# Mutating a nanobody against a glutathione S-transferase-like protein

The target, a glutathione S-transferase-like protein from Sphingomonadaceae: MIEAFRPVLYLKSTCPHCLKLRIFLLEAGLLERFDQRIFTQGDDAEAAIRADLAAHFDKVTFPAVQYEPGRFMKDSDAIIAHYAAVAGVDVEGLPIFAAYAQGVLPKYMETRRELTALKQDA

The starting nanobody, numbered sequentially rather than by an antibody scheme: QVQLVESGGGLVQAGGSLRLSCAASGITISTYRMAWYRQDPGKQRALVARISIGGPTEYDDSVKGRFTISRDNAKNTVHLQMNSLKPEDTAVYYCNAYNFFYREDYWGQGTQVTVSS

Structure prediction before any mutation:
Amino acid sequence: MIEAFRPVLYLKSTCPHCLKLRIFLLEAGLLERFDQRIFTQGDDAEAAIRADLAAHFDKVTFPAVQYEPGRFMKDSDAIIAHYAAVAGVDVEGLPIFAAYAQGVLPKYMETRRELTALKQDA
Amino acid sequence: QVQLVESGGGLVQAGGSLRLSCAASGITISTYRMAWYRQDPGKQRALVARISIGGPTEYDDSVKGRFTISRDNAKNTVHLQMNSLKPEDTAVYYCNAYNFFYREDYWGQGTQVTVSS
Repeated sequence: MIEAFRPVLYLKSTCPHCLKLRIFLLEAGLLERFDQRIFTQGDDAEAAIRADLAAHFDKVTFPAVQYEPGRFMKDSDAIIAHYAAVAGVDVEGLPIFAAYAQGVLPKYMETRRELTALKQDA
Repeated sequence: QVQLVESGGGLVQAGGSLRLSCAASGITISTYRMAWYRQDPGKQRALVARISIGGPTEYDDSVKGRFTISRDNAKNTVHLQMNSLKPEDTAVYYCNAYNFFYREDYWGQGTQVTVSS
């Protein structure tokens, strides 16, 4: 059966929360069902992606998804919860996703906060 | 201020039914694993039933086929339908909310369920 609508992911390539969503969708076997619009800050795709989202959100943040025609959501945890519910996926049963979301990502964010604090003391 | 408020406990005869409710405020339960735990006097809290973010459920073996956990994200509530109750089901039942993404737990104050023979 051919799906009538393919949901569209809006992603920033260096965003750790975007990677969290992509790992979830990949491990859950859902990623192939999405079209992906990805930019790196400053590249040719950035302005168009931001403009498309600005038509639907007061504040543009990443990741975002168009999950149905004309219907958008953002916040990586909300998007993950949505697709986990649609697909009946036990989020806690995805070991690679859990390793990133509960291990690598929090440690990265902690390290960034520590670096910011050190630069302010300089 | 996160609050989980349980209701629906009480005294019931063996073979009867109760429906426990947990109303959440200060959080949106759609991103939480929700669960019911029980505590017997002098013992640690034990898992009775849980429902993950995506909907899969898990039950303690002693309640399978008799209890059903469900969530209503629109009303921000979780329920435990307790059928075919036995005196062994007598305990204080606690609502629990766990956020997988931040590893945060919240607990209700509990509701007493008493099953008379």

All structures and changes in binding here are computed predictions, not measurements.

Round 1. Relative to the starting design, mutating the nanobody's Arg33 to Lys and Phe101 to Tyr is predicted to strongly disfavor complex formation. Arg33, in CDR1, forms a salt bridge with the target's Glu92, while Phe101, in CDR3, rests against the target's Asp77 and Ile80. Both mutations are conservative, yet the variant has no reliable docked structure to explain the loss. The starting design remains the current lead.

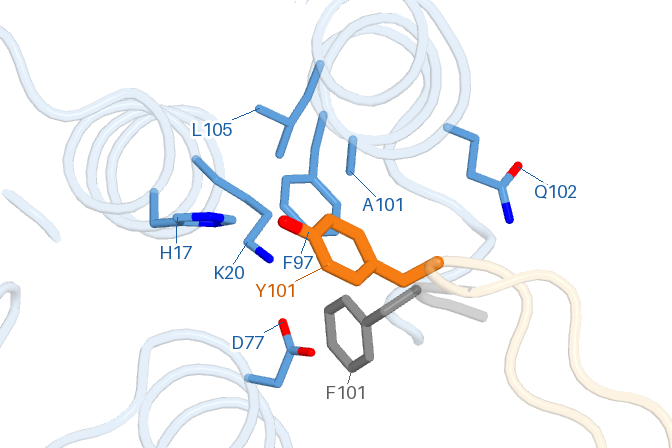
Phe101 to Tyr overlaid on the starting pose near target Lys20, Asp77, Phe97 and Ala101, with the old side chain gray, the new one orange and target residues blue. Throughout, dashed lines are the polar contacts of just the one model drawn; the description keeps to bonds found in a majority of the models.

Round 2. With Ser52 to Asn and Arg103 to Leu, affinity will probably fall sharply. In the lead, CDR2's Ser52 grazes the target's Asp90, and CDR3's Arg103 lies against the target's Gln102. Asn may crowd the first spot, and Leu offers no polar group at the second, but the variant cannot be placed with confidence. Both are dropped.

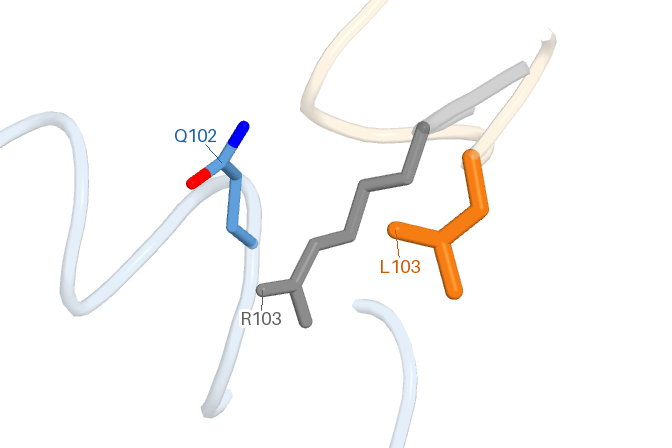
Arg103 to Leu overlaid on the starting pose beside target Gln102.

Round 3. Tyr98 to Ser and Phe100 to Ser in the binder produce much looser predicted binding. Tyr98 hydrogen-bonds to the target's Gln102, and Phe100 nestles among target Val91, Glu92, Phe97, Ala98 and Gln102. Two serines probably cannot replace the reach and surface of those rings. No dependable complex emerges, and the lead stands.

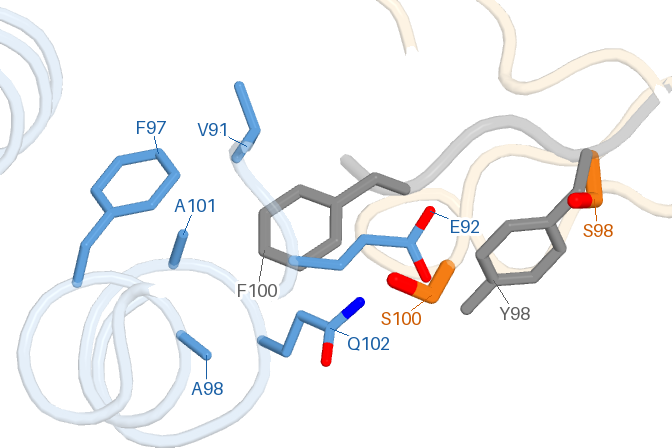
Tyr98 to Ser and Phe100 to Ser overlaid on the starting pose near target Val91, Glu92, Phe97 and Gln102.

Round 4. Here Pro56 to Lys and Arg103 to Gln greatly lower predicted binding. Pro56, in CDR2, sits against the target loop of Gly88, Val89 and Asp90. Lys trades that compact, rigid ring for a flexible chain, while Gln shortens the side chain that meets target Gln102. Either could matter, and the variant's position is too uncertain to tell. Neither is kept.

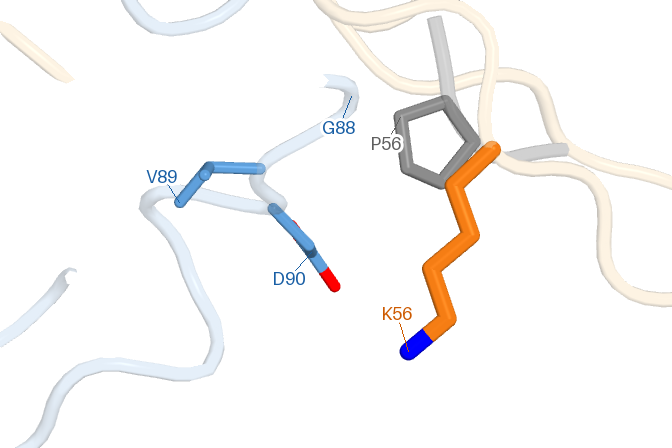
Pro56 to Lys beside target Gly88, Val89 and Asp90.

Round 5. When Thr31 to Ser and Arg33 to Tyr are applied, contact with the target should weaken greatly. Thr31, in CDR1, only brushes target Asp77, Ala78 and Ala81. Tyr at 33 puts a bulky, neutral ring opposite the acidic Glu92, a plausible mismatch, though there is no trustworthy structure to confirm it. The lead is unchanged.

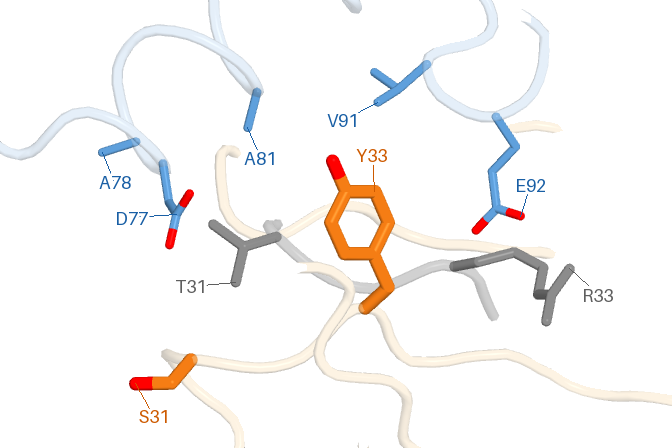
Thr31 to Ser and Arg33 to Tyr near target Asp77, Ala78, Ala81 and Glu92.

Round 6. Relative to the current lead, Ser52 to Thr with Phe100 to Tyr seems to strongly disfavor the modelled complex. These mutations add only a methyl group near target Asp90 and a hydroxyl on the ring that meets target Val91, Phe97 and Ala98. One site may have little room to spare, but the variant does not dock convincingly, and it is set aside.

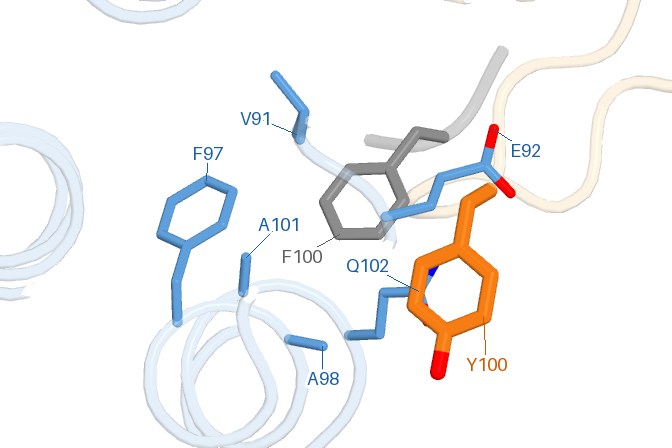
Phe100 to Tyr overlaid on the starting pose near target Val91, Glu92, Phe97 and Ala98.

Round 7. With Phe100 to Asn and Tyr102 to Asn, affinity is expected to drop steeply. Tyr102, in CDR3, makes only glancing contact with target Asp77. Phe100 has much more to lose, so a small polar amide against its largely nonpolar patch is the likelier culprit. No clear binding position is found, and the lead holds.

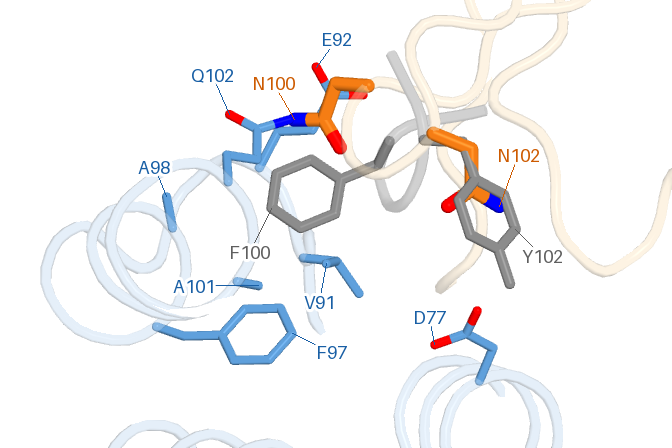
Phe100 to Asn and Tyr102 to Asn overlaid on the starting pose near target Asp77, Val91, Phe97 and Gln102.

Round 8. Phe101 to Tyr and Asp105 to Asn, compared with the current lead, produce tighter predicted binding. The ring at 101 keeps target Asp77 and exchanges Ile80 for Lys20, Phe97 and Ala101, a mix of charged and nonpolar neighbors that may suit tyrosine. The binder's Thr31 also settles against target Asp77, and its Ile53 gains target Val91. Position 105 has no lasting contact either way. This becomes the lead, showing that Tyr101 is not harmful in every setting, despite round 1.

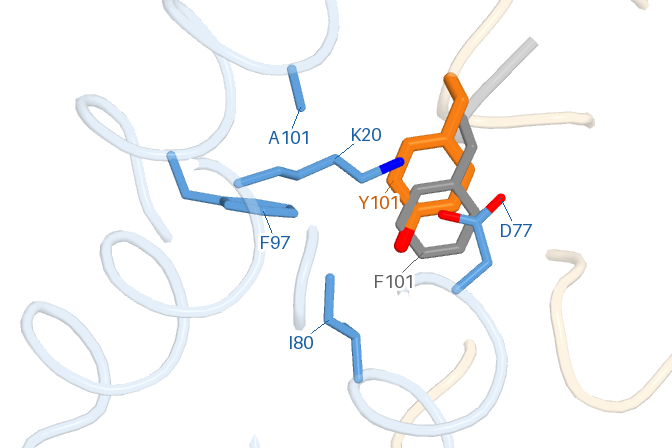
Phe101 to Tyr among target Lys20, Asp77, Ile80, Phe97 and Ala101.

Round 9. Here Gly54 to Leu and Tyr101 to Asn sharply lower predicted binding. Gly54, in CDR2, skims target Ala84, Ala85, Gly88 and Val89, where a leucine might not fit. Asn at 101 is probably too short to span the tyrosine's partners. The variant has no credible placement, and both mutations are discarded.

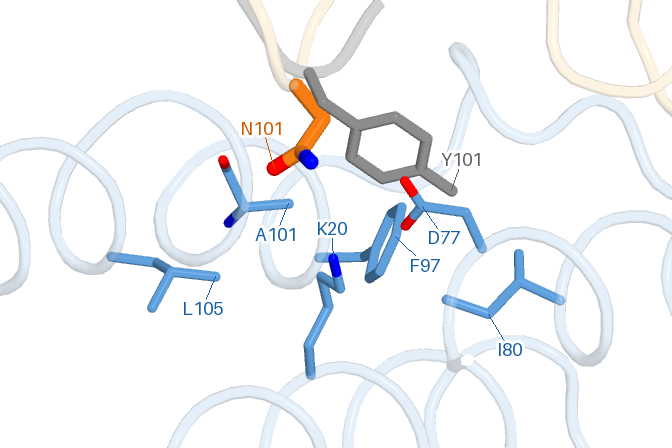
Tyr101 to Asn overlaid on the lead's pose near target Lys20, Asp77, Phe97 and Ala101.

Round 10. When Glu58 to Lys and Tyr102 to Asn are applied, modelled binding should strengthen. Neither position touches the target consistently, before or after, so the contacts do not explain the gain. A more positive CDR2 might suit the target's acidic Asp90 and Glu92, but that is a guess. Both mutations join the lead, and the tolerance of Asn102 adds to the suspicion on Asn100 in round 7.

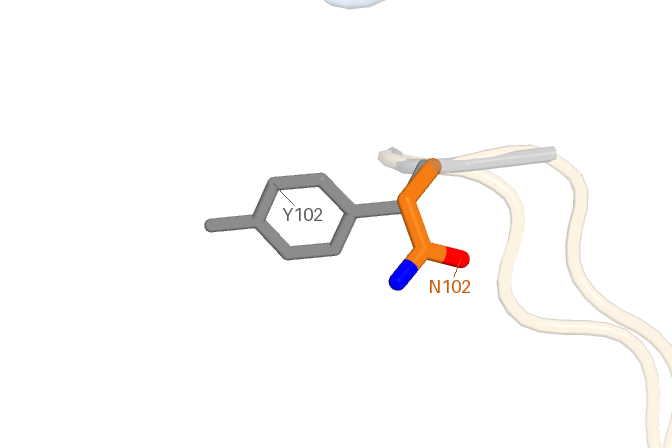
Tyr102 to Asn, with no target residue near enough to draw.

Round 11. Relative to the current lead, Phe100 to Leu with Tyr101 to Trp is predicted to heavily disfavor complex formation. Leu stays hydrophobic but loses the flat aromatic face, while Trp enlarges the neighboring ring. Both residues normally meet the target's Phe97, so shape may matter as much as greasiness here. No reliable structure results, and the lead stays.

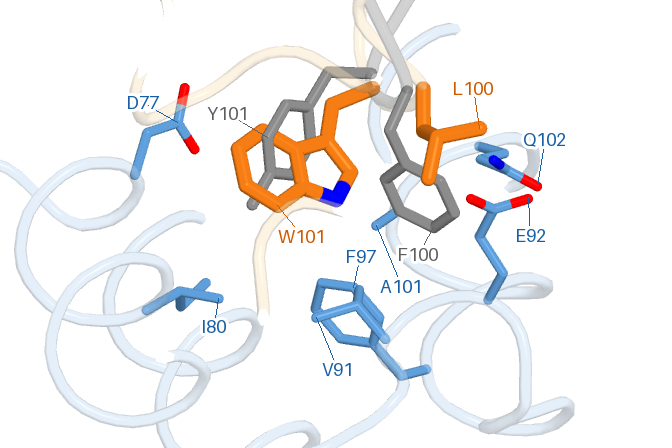
Phe100 to Leu and Tyr101 to Trp near target Asp77, Val91, Phe97 and Gln102.

Round 12. With Thr31 to Ser and Tyr101 to Phe, affinity will probably decrease. Ser31 loses threonine's contact with target Asp77. Phe101 keeps Asp77 but leaves Lys20, Phe97 and Ala101 for Ile80 and Ala81. Elsewhere the changes are mixed: the binder's Ile53 loses target Val91, for instance, while its Ser52 gains Asp90. The pair is not carried forward.

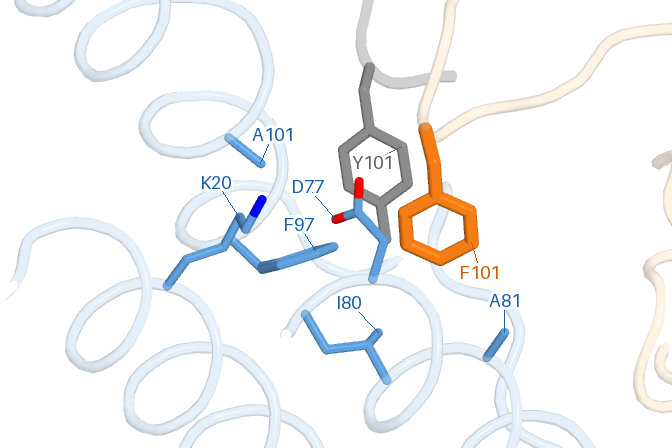
Tyr101 to Phe among target Lys20, Asp77, Ile80, Ala81, Phe97 and Ala101.

Round 13. Arg50 to Tyr and Tyr101 to Met in the binder produce looser predicted binding. In the lead, CDR2's Arg50 forms a salt bridge with target Asp90, which the neutral Tyr50 merely brushes. Met101 retains target Asp77 and Phe97 but misses Lys20 and Ala101. Either loss could account for the result, and the lead is retained.

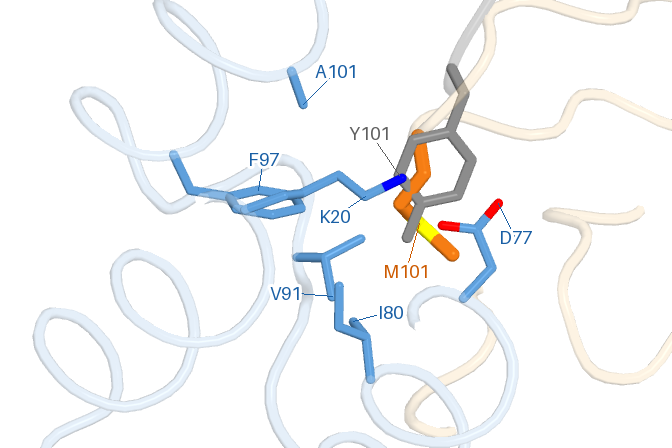
Tyr101 to Met near target Lys20, Asp77, Phe97 and Ala101.

Round 14. Here Ser52 to Asn and Pro56 to Lys greatly lower expected binding. Ser52 lies just within reach of target Asp90 and Glu92, and Pro56 covers the adjoining loop. Each mutation has already appeared in a poorly faring pair, which suggests that this stretch prefers compact residues without singling out either. The variant cannot be reliably positioned and is dropped.

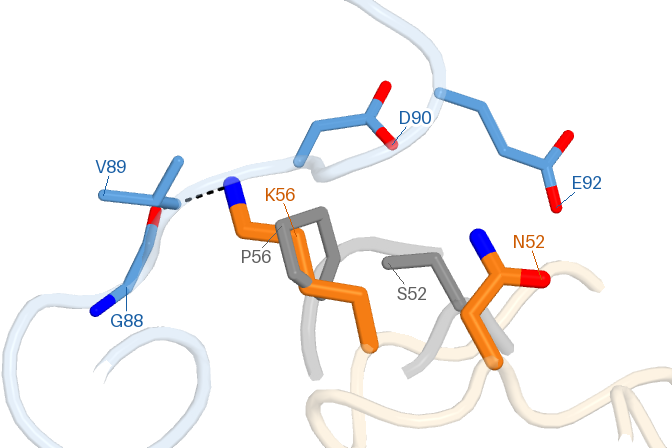
Ser52 to Asn and Pro56 to Lys beside target Gly88, Val89, Asp90 and Glu92.

Round 15. When Ser30 to Asp and Tyr101 to Phe are applied, contact with the target should weaken. Position 30, in CDR1, grazes target Ala81 with either side chain. Phe101 touches Asp77, Ile80 and Phe97, again missing Lys20 and Ala101. The binder's Thr31 and Ile53 also lose the contacts they gained in round 8, hinting that Tyr101 helps seat the other loops. The lead does not change.

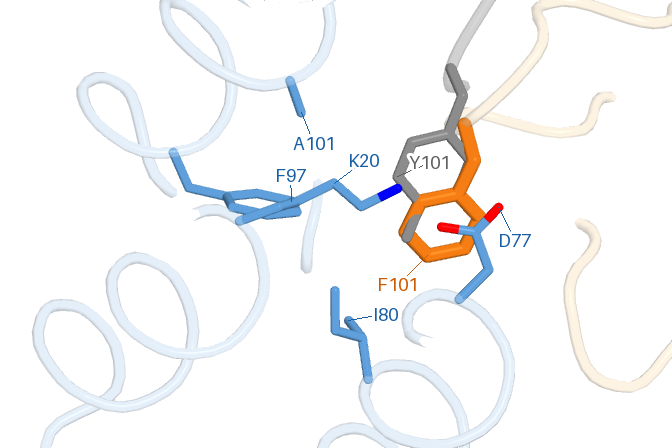
Tyr101 to Phe near target Lys20, Asp77, Ile80, Phe97 and Ala101.

Round 16. Relative to the current lead, Ser30 to Ala with Arg33 to Lys seems to favor the modelled complex. Ala30 still just reaches target Ala81. Lys33 rests against Glu92 without arginine's salt bridge, and the binder's Phe100 loses Val91. In exchange, the binder's Ser52 closes on target Asp90 and hydrogen-bonds to Glu92 and the Val91 backbone, perhaps because the slimmer lysine leaves room. This is the new lead. It contains both mutations from round 1, so their effect appears to depend on the surrounding sequence.

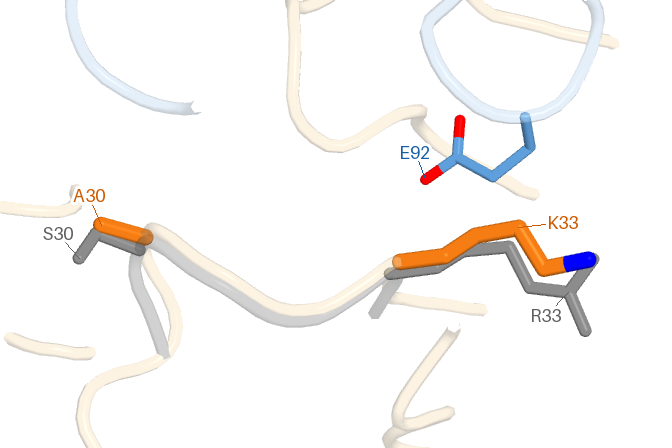
Ser30 to Ala and Arg33 to Lys, shown with target Glu92.

Round 17. With Ile53 to Leu and Tyr101 to Phe, affinity will probably decrease. Leu53, in CDR2, keeps target Ala81 and Val91 but loses the packing and backbone hydrogen bond with Glu92. Phe101 touches only Asp77 and Ile80, and the binder's Ser52 loses its hydrogen bonds to Asp90 and the Val91 backbone. New salt bridges from Lys33 and Arg50 to target Glu92 apparently do not compensate, and the lead stands.

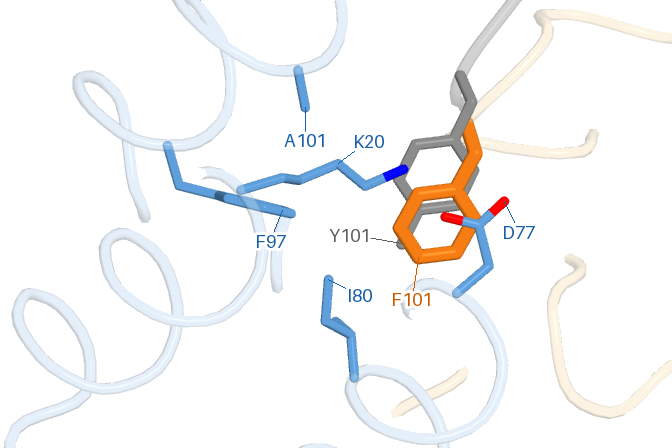
Tyr101 to Phe beside target Lys20, Asp77, Ile80, Phe97 and Ala101.

The best design overall comes from round 16 and carries Ser30 to Ala, Arg33 to Lys, Glu58 to Lys, Phe101 to Tyr, Tyr102 to Asn and Asp105 to Asn. It is predicted to bind far better than the start, with a confidently modelled interface.

Its sequence: QVQLVESGGGLVQAGGSLRLSCAASGITIATYKMAWYRQDPGKQRALVARISIGGPTKYDDSVKGRFTISRDNAKNTVHLQMNSLKPEDTAVYYCNAYNFYNRENYWGQGTQVTVSS

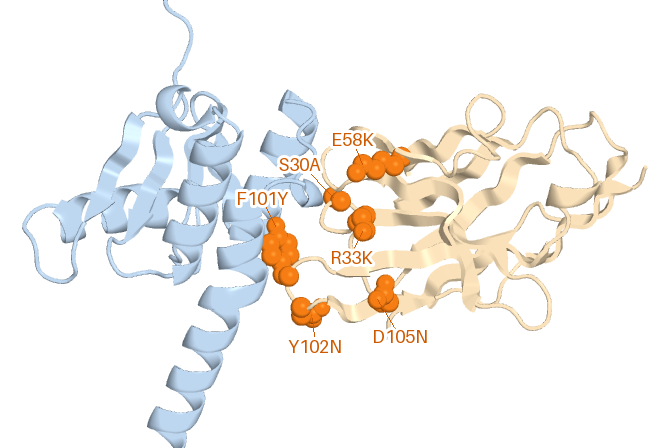
The whole final complex, with the target pale blue, the binder pale orange and side chains that differ from the start as orange spheres.

What does this target want from a binder? Mutations always came in pairs, so individual preferences are inferences. In CDR3, the predictions favor Phe100 against the target's helical Glu92, Phe97, Ala98 and Gln102, and Tyr101 spanning target Lys20, Asp77, Phe97 and Ala101. The binder's Tyr98 and Arg103 add long side chains that hydrogen-bond with target Gln102.

Along the target's stretch from Gly88 to Glu92, the predictions favor a positive Arg50 opposite Asp90, a small hydrogen-bonding Ser52, a branched, nonpolar Ile53 on Ala81 and Val91, and a compact Pro56. In CDR1, Thr31 supports the contact with target Asp77, and Lys33 meets Glu92 without needing a salt bridge.

The predictions argue against replacing Phe100, swapping Tyr101 for Phe, Met, Asn or Trp, and adding bulk at 52, 54 or 56. Binder positions 30, 58, 102 and 105, which touch the target little or not at all, look like the safer places to vary.